Reshaping a nanobody against an integrase DNA-binding domain

The target is an integrase DNA-binding domain-containing protein from Enterobacteriaceae: MGPTTKGPKTEGPKMAKIAKKLTDTEIKSTKPADKEINLFDGDGLILRIAPLSKRGKKNWYFRYAVPVTKKRTKVSLGTYPHLTLARARALRDEYLSLLANGIDPDLLPVD

The starting nanobody binder, numbered sequentially along its chain: QVQLQESGGGLVQAGGSLRLSCAASGQTSSIEYMGWFRQAPGKEREFVALIQWRRGNTYYADSVQGRFTISRDNAETTVYLQMNSLKPEDTAVYYCAAIVRDSRRGGRLYFYWGQGTQVTVSS

A model of the two together, with the target as the first chain:
Amino acid sequence: MGPTTKGPKTEGPKMAKIAKKLTDTEIKSTKPADKEINLFDGDGLILRIAPLSKRGKKNWYFRYAVPVTKKRTKVSLGTYPHLTLARARALRDEYLSLLANGIDPDLLPVD
Amino acid sequence: QVQLQESGGGLVQAGGSLRLSCAASGQTSSIEYMGWFRQAPGKEREFVALIQWRRGNTYYADSVQGRFTISRDNAETTVYLQMNSLKPEDTAVYYCAAIVRDSRRGGRLYFYWGQGTQVTVSS
């Protein structure tokens, strides 16, 4: 059973307003497939699992709108499990603070 | 926990120069960046320049790149903005900012703001 980008099977339409957080168990148990898989932690944090053809590498991304241009973009945060779920969340929260104050996170060095 | 005091604003003709200063006091050892934002009447506050406190790396908005220079004095915990080739569209209240990481909350950045100093560029 391949992973899905949607919430749990029991989620209804009302549940779409409640953010589902990733767990390490979910991340570890999600097997690569023939296409890219995206797992979402909310607030722009995404774990991308590459296809089997790319050996299923797991990379963290933060997706956001650039403050001035409003162009949607994403920045790489690092690889799982070297960058843990907890550390990815902390970095996402730093970037959210920058965005709240009109600063493009890509302007400042990661790490 | 960090207090910021700006100075150096004023009225200047287009093409002229001004130098802004901002002194930080209080718990300054936690400052990661200092810099400048500005807000023109009827507009949102916008980023102008930042300097990374420990390493000295500088970052600028596209609109001021090449005209403005941010610098620092670590001993005085003071940041400067040298503004050259000023244009009427640079007219705004300029706010000093200090960006601090909250070690107790991990991953959150706190912004401290000065009161602002008016810069007016006349044509």
């Amino acid at each position: 059973m391949g992973p899905t980008t949607k919430g749990p099977k029991t989620e209804g339409p009302k549940m779409a307003k409640i953010a589902k957080k990733l767990t390490d168990t979910e991340i570890k148990s999600t097997k690569p497939a023939d296409k890219e898989i995206n797992l979402f932690d909310g607030d722009g944090l995404i774990l991308r699992i590459a296809p089997l053809s790319k050996r299923g590498k797991k990379n963290w991304y933060f997706r956001y709108a650039v403050p001035v241009t409003k162009k949607r973009t994403k920045v790489s945060l690092g690889t799982y499990p070297h960058l843990t779920l907890a550390r990815a969340r902390a970095l996402r929260d730093e970037y959210l603070s920058l965005l709240a104050n009109g600063i493009d996170p890509d302007l400042l060095p990661v790490d | 926990q960090v207090q910021l005091q700006e100075s150096g604003g004023g009225l200047v003709q287009a093409g002229g120069s001004l130098r802004l200063s901002c002194a930080a006091s209080g718990q300054t050892s936690s400052i990661e960046y200092m810099g400048w934002f500005r807000q023109a009447p009827g507009k949102e506050r916008e980023f102008v320049a930042l300097i990374q406190w420990r390493r000295g790396n500088t970052y600028y908005a596209d609109s001021v790149q090449g005209r403005f220079t941010i610098s620092r004095d670590n001993a005085e915990t003071t940041v400067y903005l040298q503004m050259n080739s000023l244009k009427p569209e640079d007219t705004a209240v300029y706010y000093c900012a200090a960006i601090v990481r909250d070690s107790r909350r991990g991953g959150r950045l706190y912004f401290y703001w000065g009161q602002g100093t008016q810069v007016t560029v006349s044509s």

Every structure and binding outcome here is a computed prediction, and nothing has been measured.

Can a variant with Q52R in CDR2 out-bind the starting design? Prediction: yes, it can. Binder Q52 has no steady partner, whereas arginine hydrogen-bonds to the backbone of target P109 and forms a salt bridge with D111. Binder R55 also pairs with D111. A long, positive side chain seems to suit this acidic chain end, and the variant becomes the working design.

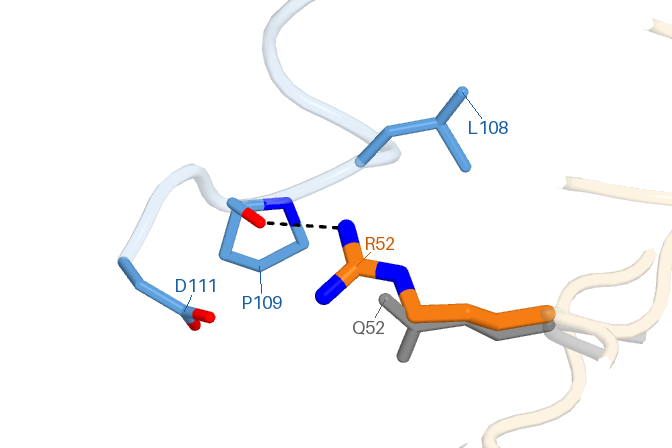
Q52R beside target L108, P109 and D111, with the old side chain gray, the new one orange and target residues blue. Here and below, any dashes link polar atoms that lie close in one sampled model; the text counts only contacts that most of the models share.

Is a variant with Y59R, also in CDR2, a stronger binder than the working design? Prediction: no, far weaker. Tyrosine rests against target L107, L108 and P109. Arginine adds hydrogen bonds to the backbone of target D106, L107 and L108, but both it and binder L50 stop packing against L108. In this setting, the new bonds may not repay the lost nonpolar contact.

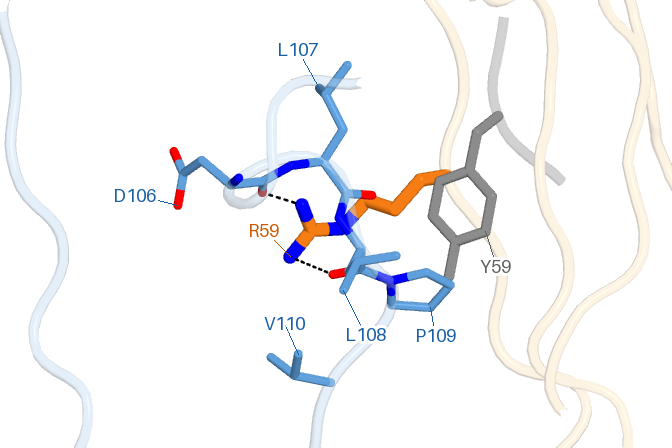
Y59R with target residues D106 through V110.

Does combining R52K with the CDR3 mutations R108F and L109W leave binding unchanged? Prediction: no, it drops sharply. The original residues engage target P109 and D111, D93, and E94, S97 and L98, respectively. The variant has no reliable modelled position on the target, so the effects of a shorter positive side chain and two bulky rings cannot be separated.

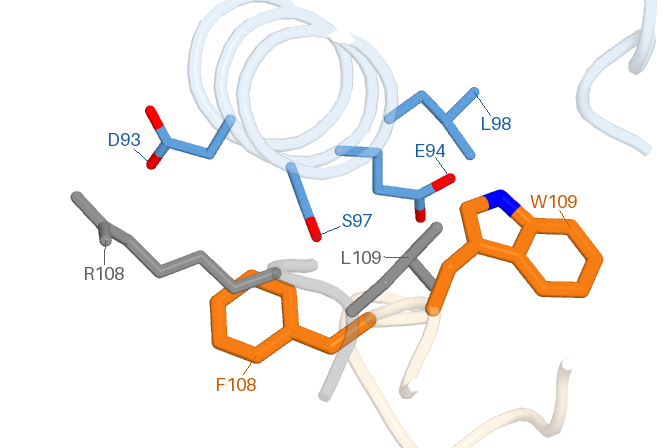
R108F and L109W with target D93, E94, S97 and L98.

Would a variant with F111H in CDR3 bind better or worse than the working design? Prediction: far worse. Phenylalanine lies against target N101 and I103, while the histidine variant yields no trustworthy complex. A more polar ring is probably a poor partner for the nonpolar I103.

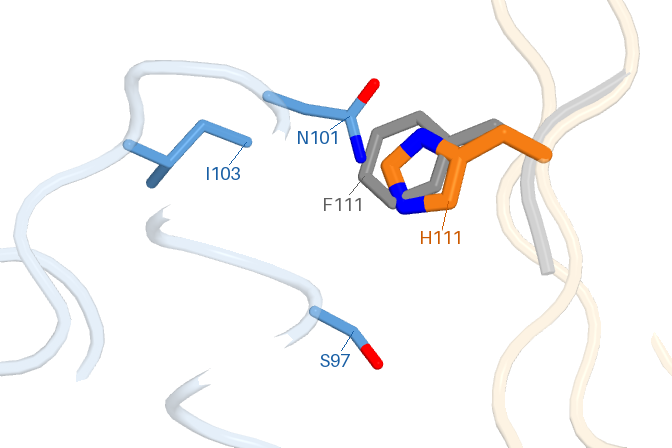
F111H, overlaid on the earlier design's pose, with target S97, N101 and I103.

If the binder carried G106A in CDR3, would binding get stronger? Prediction: no, it would stay about the same. Glycine and alanine both merely graze target A90, so the added methyl group finds little to do. The working design still carries only Q52R.

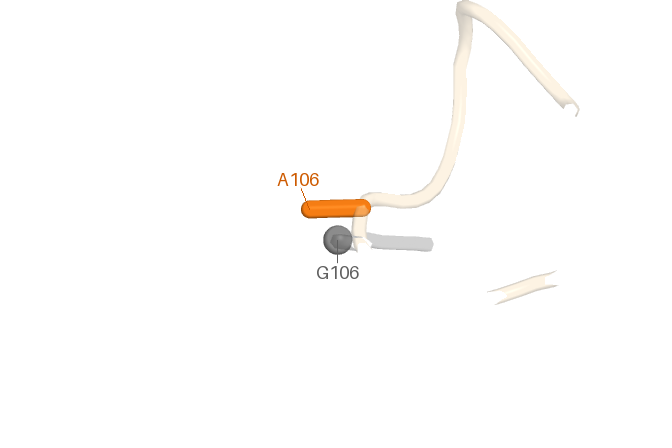
G106A, with no target residue close enough to be drawn.

Is the binder improved by Y33D in CDR1 together with Y59F and G106R? Prediction: it appears not; little changes. Aspartate gives up most of the old ring's contact with target L108, and phenylalanine keeps L107 and L108 but loses P109. The new arginine sits near the similarly charged target R87. Meanwhile, binder R52 and F111 pick up target L108 and L98, respectively, so gains may offset losses. The set is not kept.

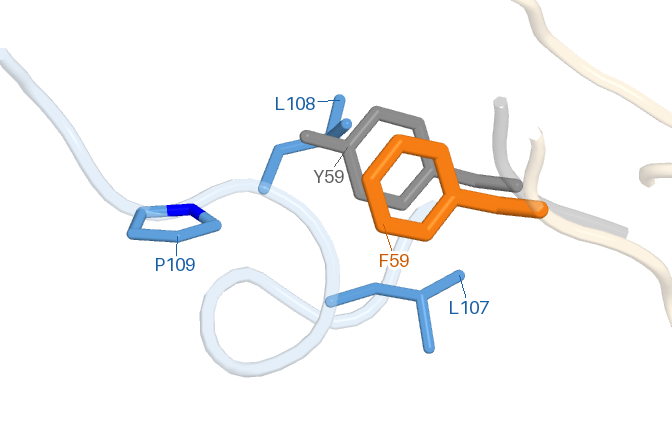
Y59F with target L107, L108 and P109.

Can a variant with Y33F, G106R and the CDR2 mutation L50F out-bind the working design? Prediction: yes, it can. Both new rings keep contact with target L108, and F33 also reaches V110. Binder R106 remains near target R87 but now forms a salt bridge with E94. The bridges to target D111 disappear. Aromatic cover for the nonpolar loop plausibly helps, although no mutation is isolated. All three join the working design.

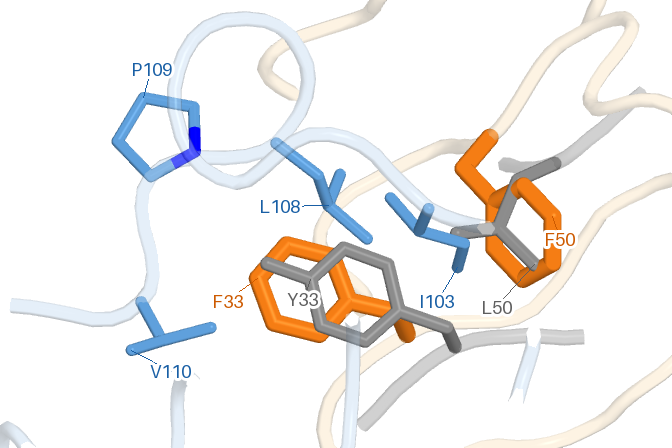
Y33F and L50F with target I103, L108, P109 and V110.

Is a variant with F33S, F50N and the CDR3 mutation G107S a stronger binder? Prediction: no, far weaker. Serine at 33 lets go of target L108 and V110, while asparagine at 50 still meets L108. Serine at 107 settles against target A90, which glycine only brushed. Replacing two rings with small polar groups probably serves the nonpolar loop badly, though the third mutation may contribute.

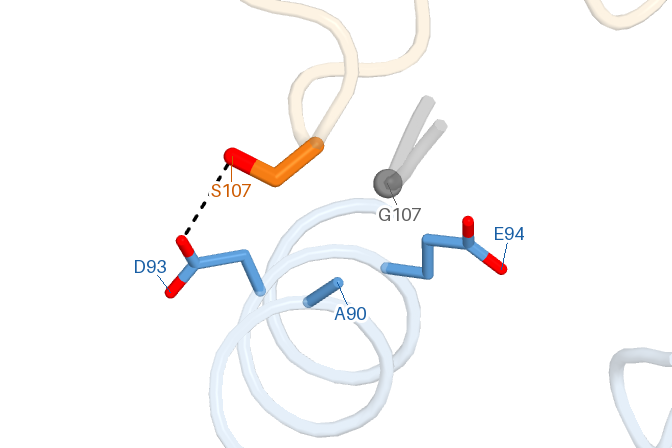
G107S with target A90, D93 and E94.

Do F33Y, L109F and F111V together leave binding unchanged? Prediction: no, it falls a long way. Tyrosine trades contact with target V110 for a hydrogen bond to the P109 backbone. Binder F109 keeps target E94 and L98 but loses the packing and backbone hydrogen bond at S97. Valine gives up target L98. Thinner contact along this helix may be the cost, but the blame cannot be divided.

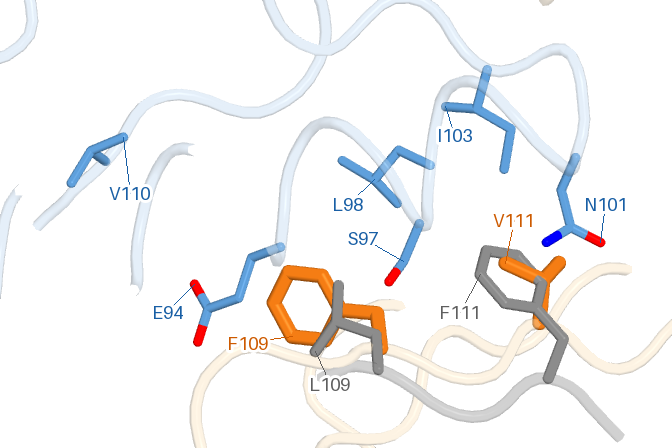
L109F and F111V with target E94, S97, L98, N101, I103 and V110.

Would Y59R bind better or worse now that the working design has F33, F50 and R106? Prediction: far worse. Arginine hydrogen-bonds to the backbone of target D106 and lies against L107 and P109, giving up tyrosine's contact with L108. Binder F33 and F50 gain target P109, but binder F33 and R101 lose V110. The rearrangement seems to cost more than it returns.

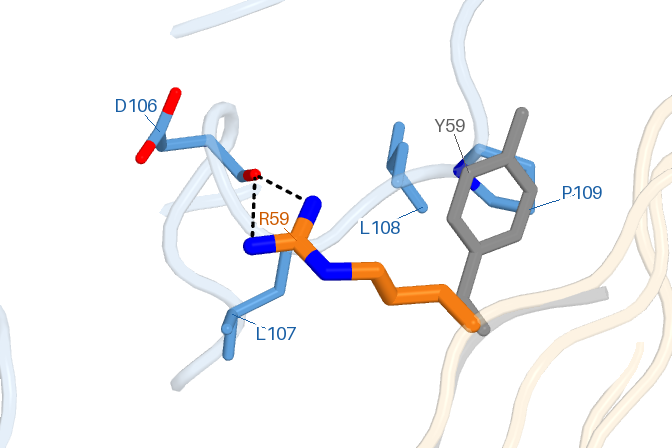
Y59R, with the old binder overlaid on the new pose, beside target D106, L107, L108 and P109.

If the binder carried F111V alone, would binding get stronger? Prediction: no, it would weaken instead. Valine keeps target N101 and I103 but no longer reaches L98, which binder I99 takes over. Binder F33, F47 and Y59 also lose contacts, suggesting that the smaller side chain unsettles the fit in this design.

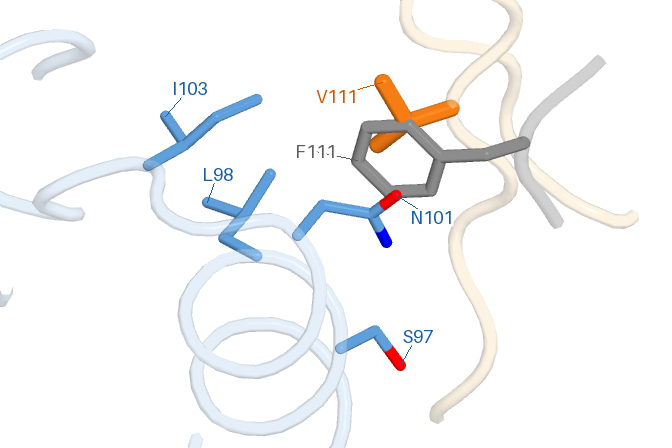
F111V with target S97, L98, N101 and I103.

Is the binder improved by the CDR3 mutations R101K, R108T and F111Y? Prediction: it appears not; binding worsens. Lysine preserves the salt bridge to target E94 but loses the hydrogen bond to the V110 backbone. Position 108 is marginal before and after. Tyrosine hydrogen-bonds to target S97 and the L98 backbone, but stops packing against L98 and I103. That exchange of nonpolar for polar contact may contribute.

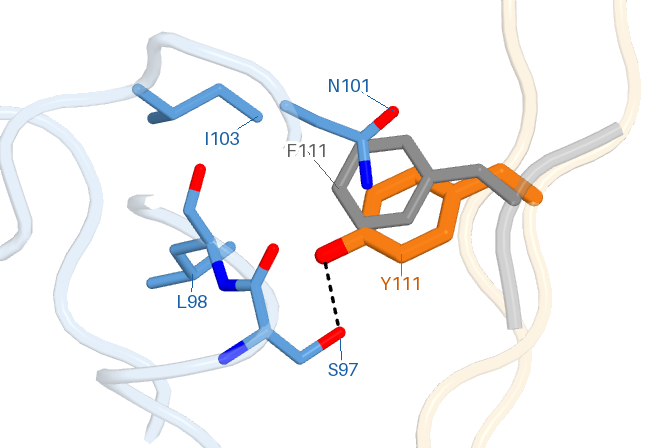
F111Y with target S97, L98, N101 and I103.

Can a variant combining Y59R, F111V and the CDR3 mutation S103T out-bind the working design? Prediction: yes, it can. Binder R59 again exchanges target L108 for L107 and a bond to the D106 backbone, and V111 keeps N101 and I103 while losing L98. Binder F50 spreads onto target I103 and P109. Binder position 103 has no lasting contact as serine or threonine. Y59R and F111V each hurt alone, and these contacts do not explain the reversal. The three are carried forward as a set.

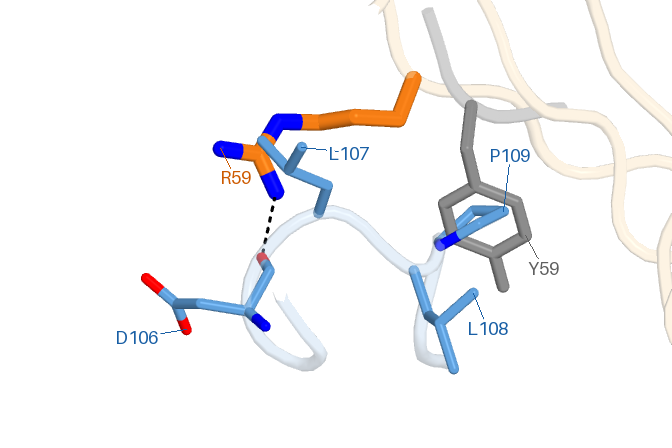
Y59R with target D106, L107, L108 and P109.

Is a variant with R59L, R108Y and V111D a stronger binder? Prediction: no, far weaker. No dependable complex emerges. Leucine cannot make arginine's hydrogen bond to target D106, tyrosine adds bulk where the binder only skimmed E94 and S97, and aspartate puts a charge where valine met I103. Any of these could matter.

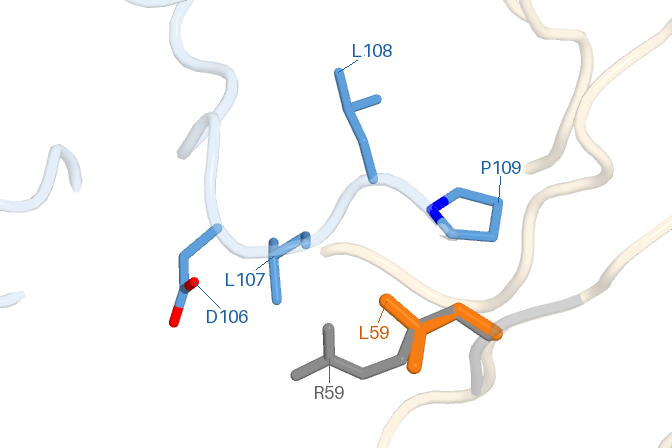
R59L, overlaid on the earlier design's pose, with target D106, L107, L108 and P109.

Does R101K alone leave binding unchanged? Prediction: yes, essentially unchanged. Lysine forms the same salt bridge with target E94, suggesting that either positive side chain serves here. The working design keeps arginine.

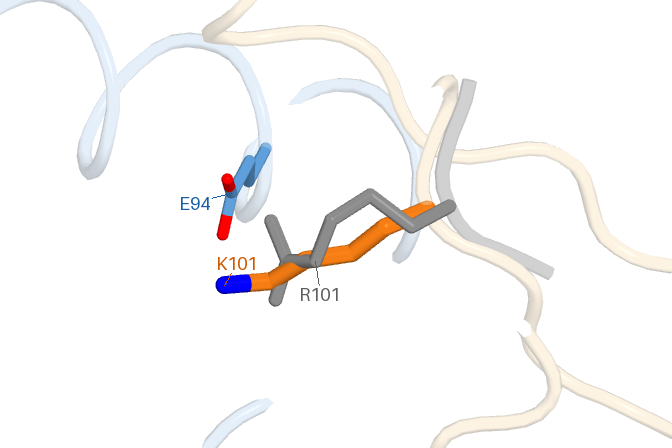
R101K with target E94.

Would a variant with R55P in CDR2, L109N and V111I bind better or worse? Prediction: far worse. Proline removes a faint contact with target D111. Asparagine keeps target E94 and L98 and gains hydrogen bonds to E94 and S97. Isoleucine meets target N101 and I103 as valine did, but binder W113 loses I103. A polar group beside target L98, or a stiffened CDR2, might be responsible.

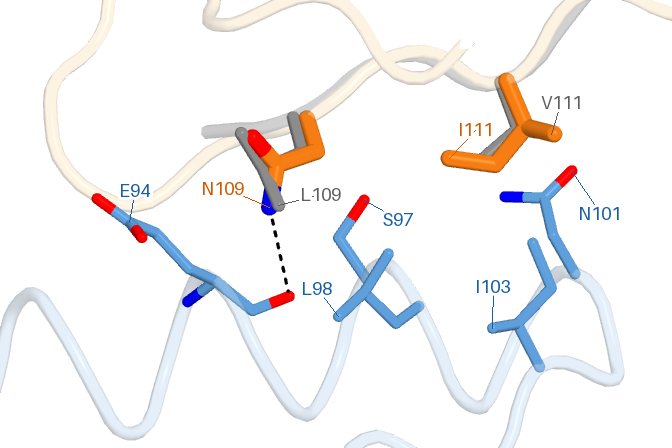
L109N and V111I with target E94, S97, L98, N101 and I103.

The best design overall carries Y33F, L50F, Q52R, Y59R, S103T, G106R and F111V. It has a confidently modelled interface and is predicted to bind far better than the start: QVQLQESGGGLVQAGGSLRLSCAASGQTSSIEFMGWFRQAPGKEREFVAFIRWRRGNTRYADSVQGRFTISRDNAETTVYLQMNSLKPEDTAVYYCAAIVRDTRRRGRLYVYWGQGTQVTVSS

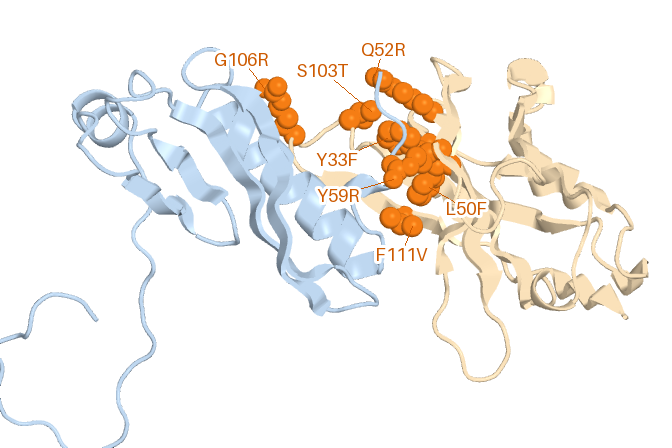
The final complex, with the target pale blue, the binder pale orange and side chains changed from the start as orange spheres.

The predictions favor nonpolar cover for target I103 and L107 through P109, supplied by binder F33, F37, F47, F50, I99, V111 and W113. Along the target's helix, they favor leucine at binder 109 against E94 and L98, and arginine or lysine at 101 to pair with E94. Arginine at binder 52 helps early, although its contacts later fade. Arginine at 59, bonded to the target D106 backbone, and valine at 111 are favored only in combination, alongside T103.

The predictions discourage polar or charged residues at binder 111. They also disfavor sets that strip the rings from both 33 and 50 or replace L109, although those mutations are never isolated. Extra hydrogen bonds alone are a poor guide on this target, so each mutation is best judged together with its neighbors.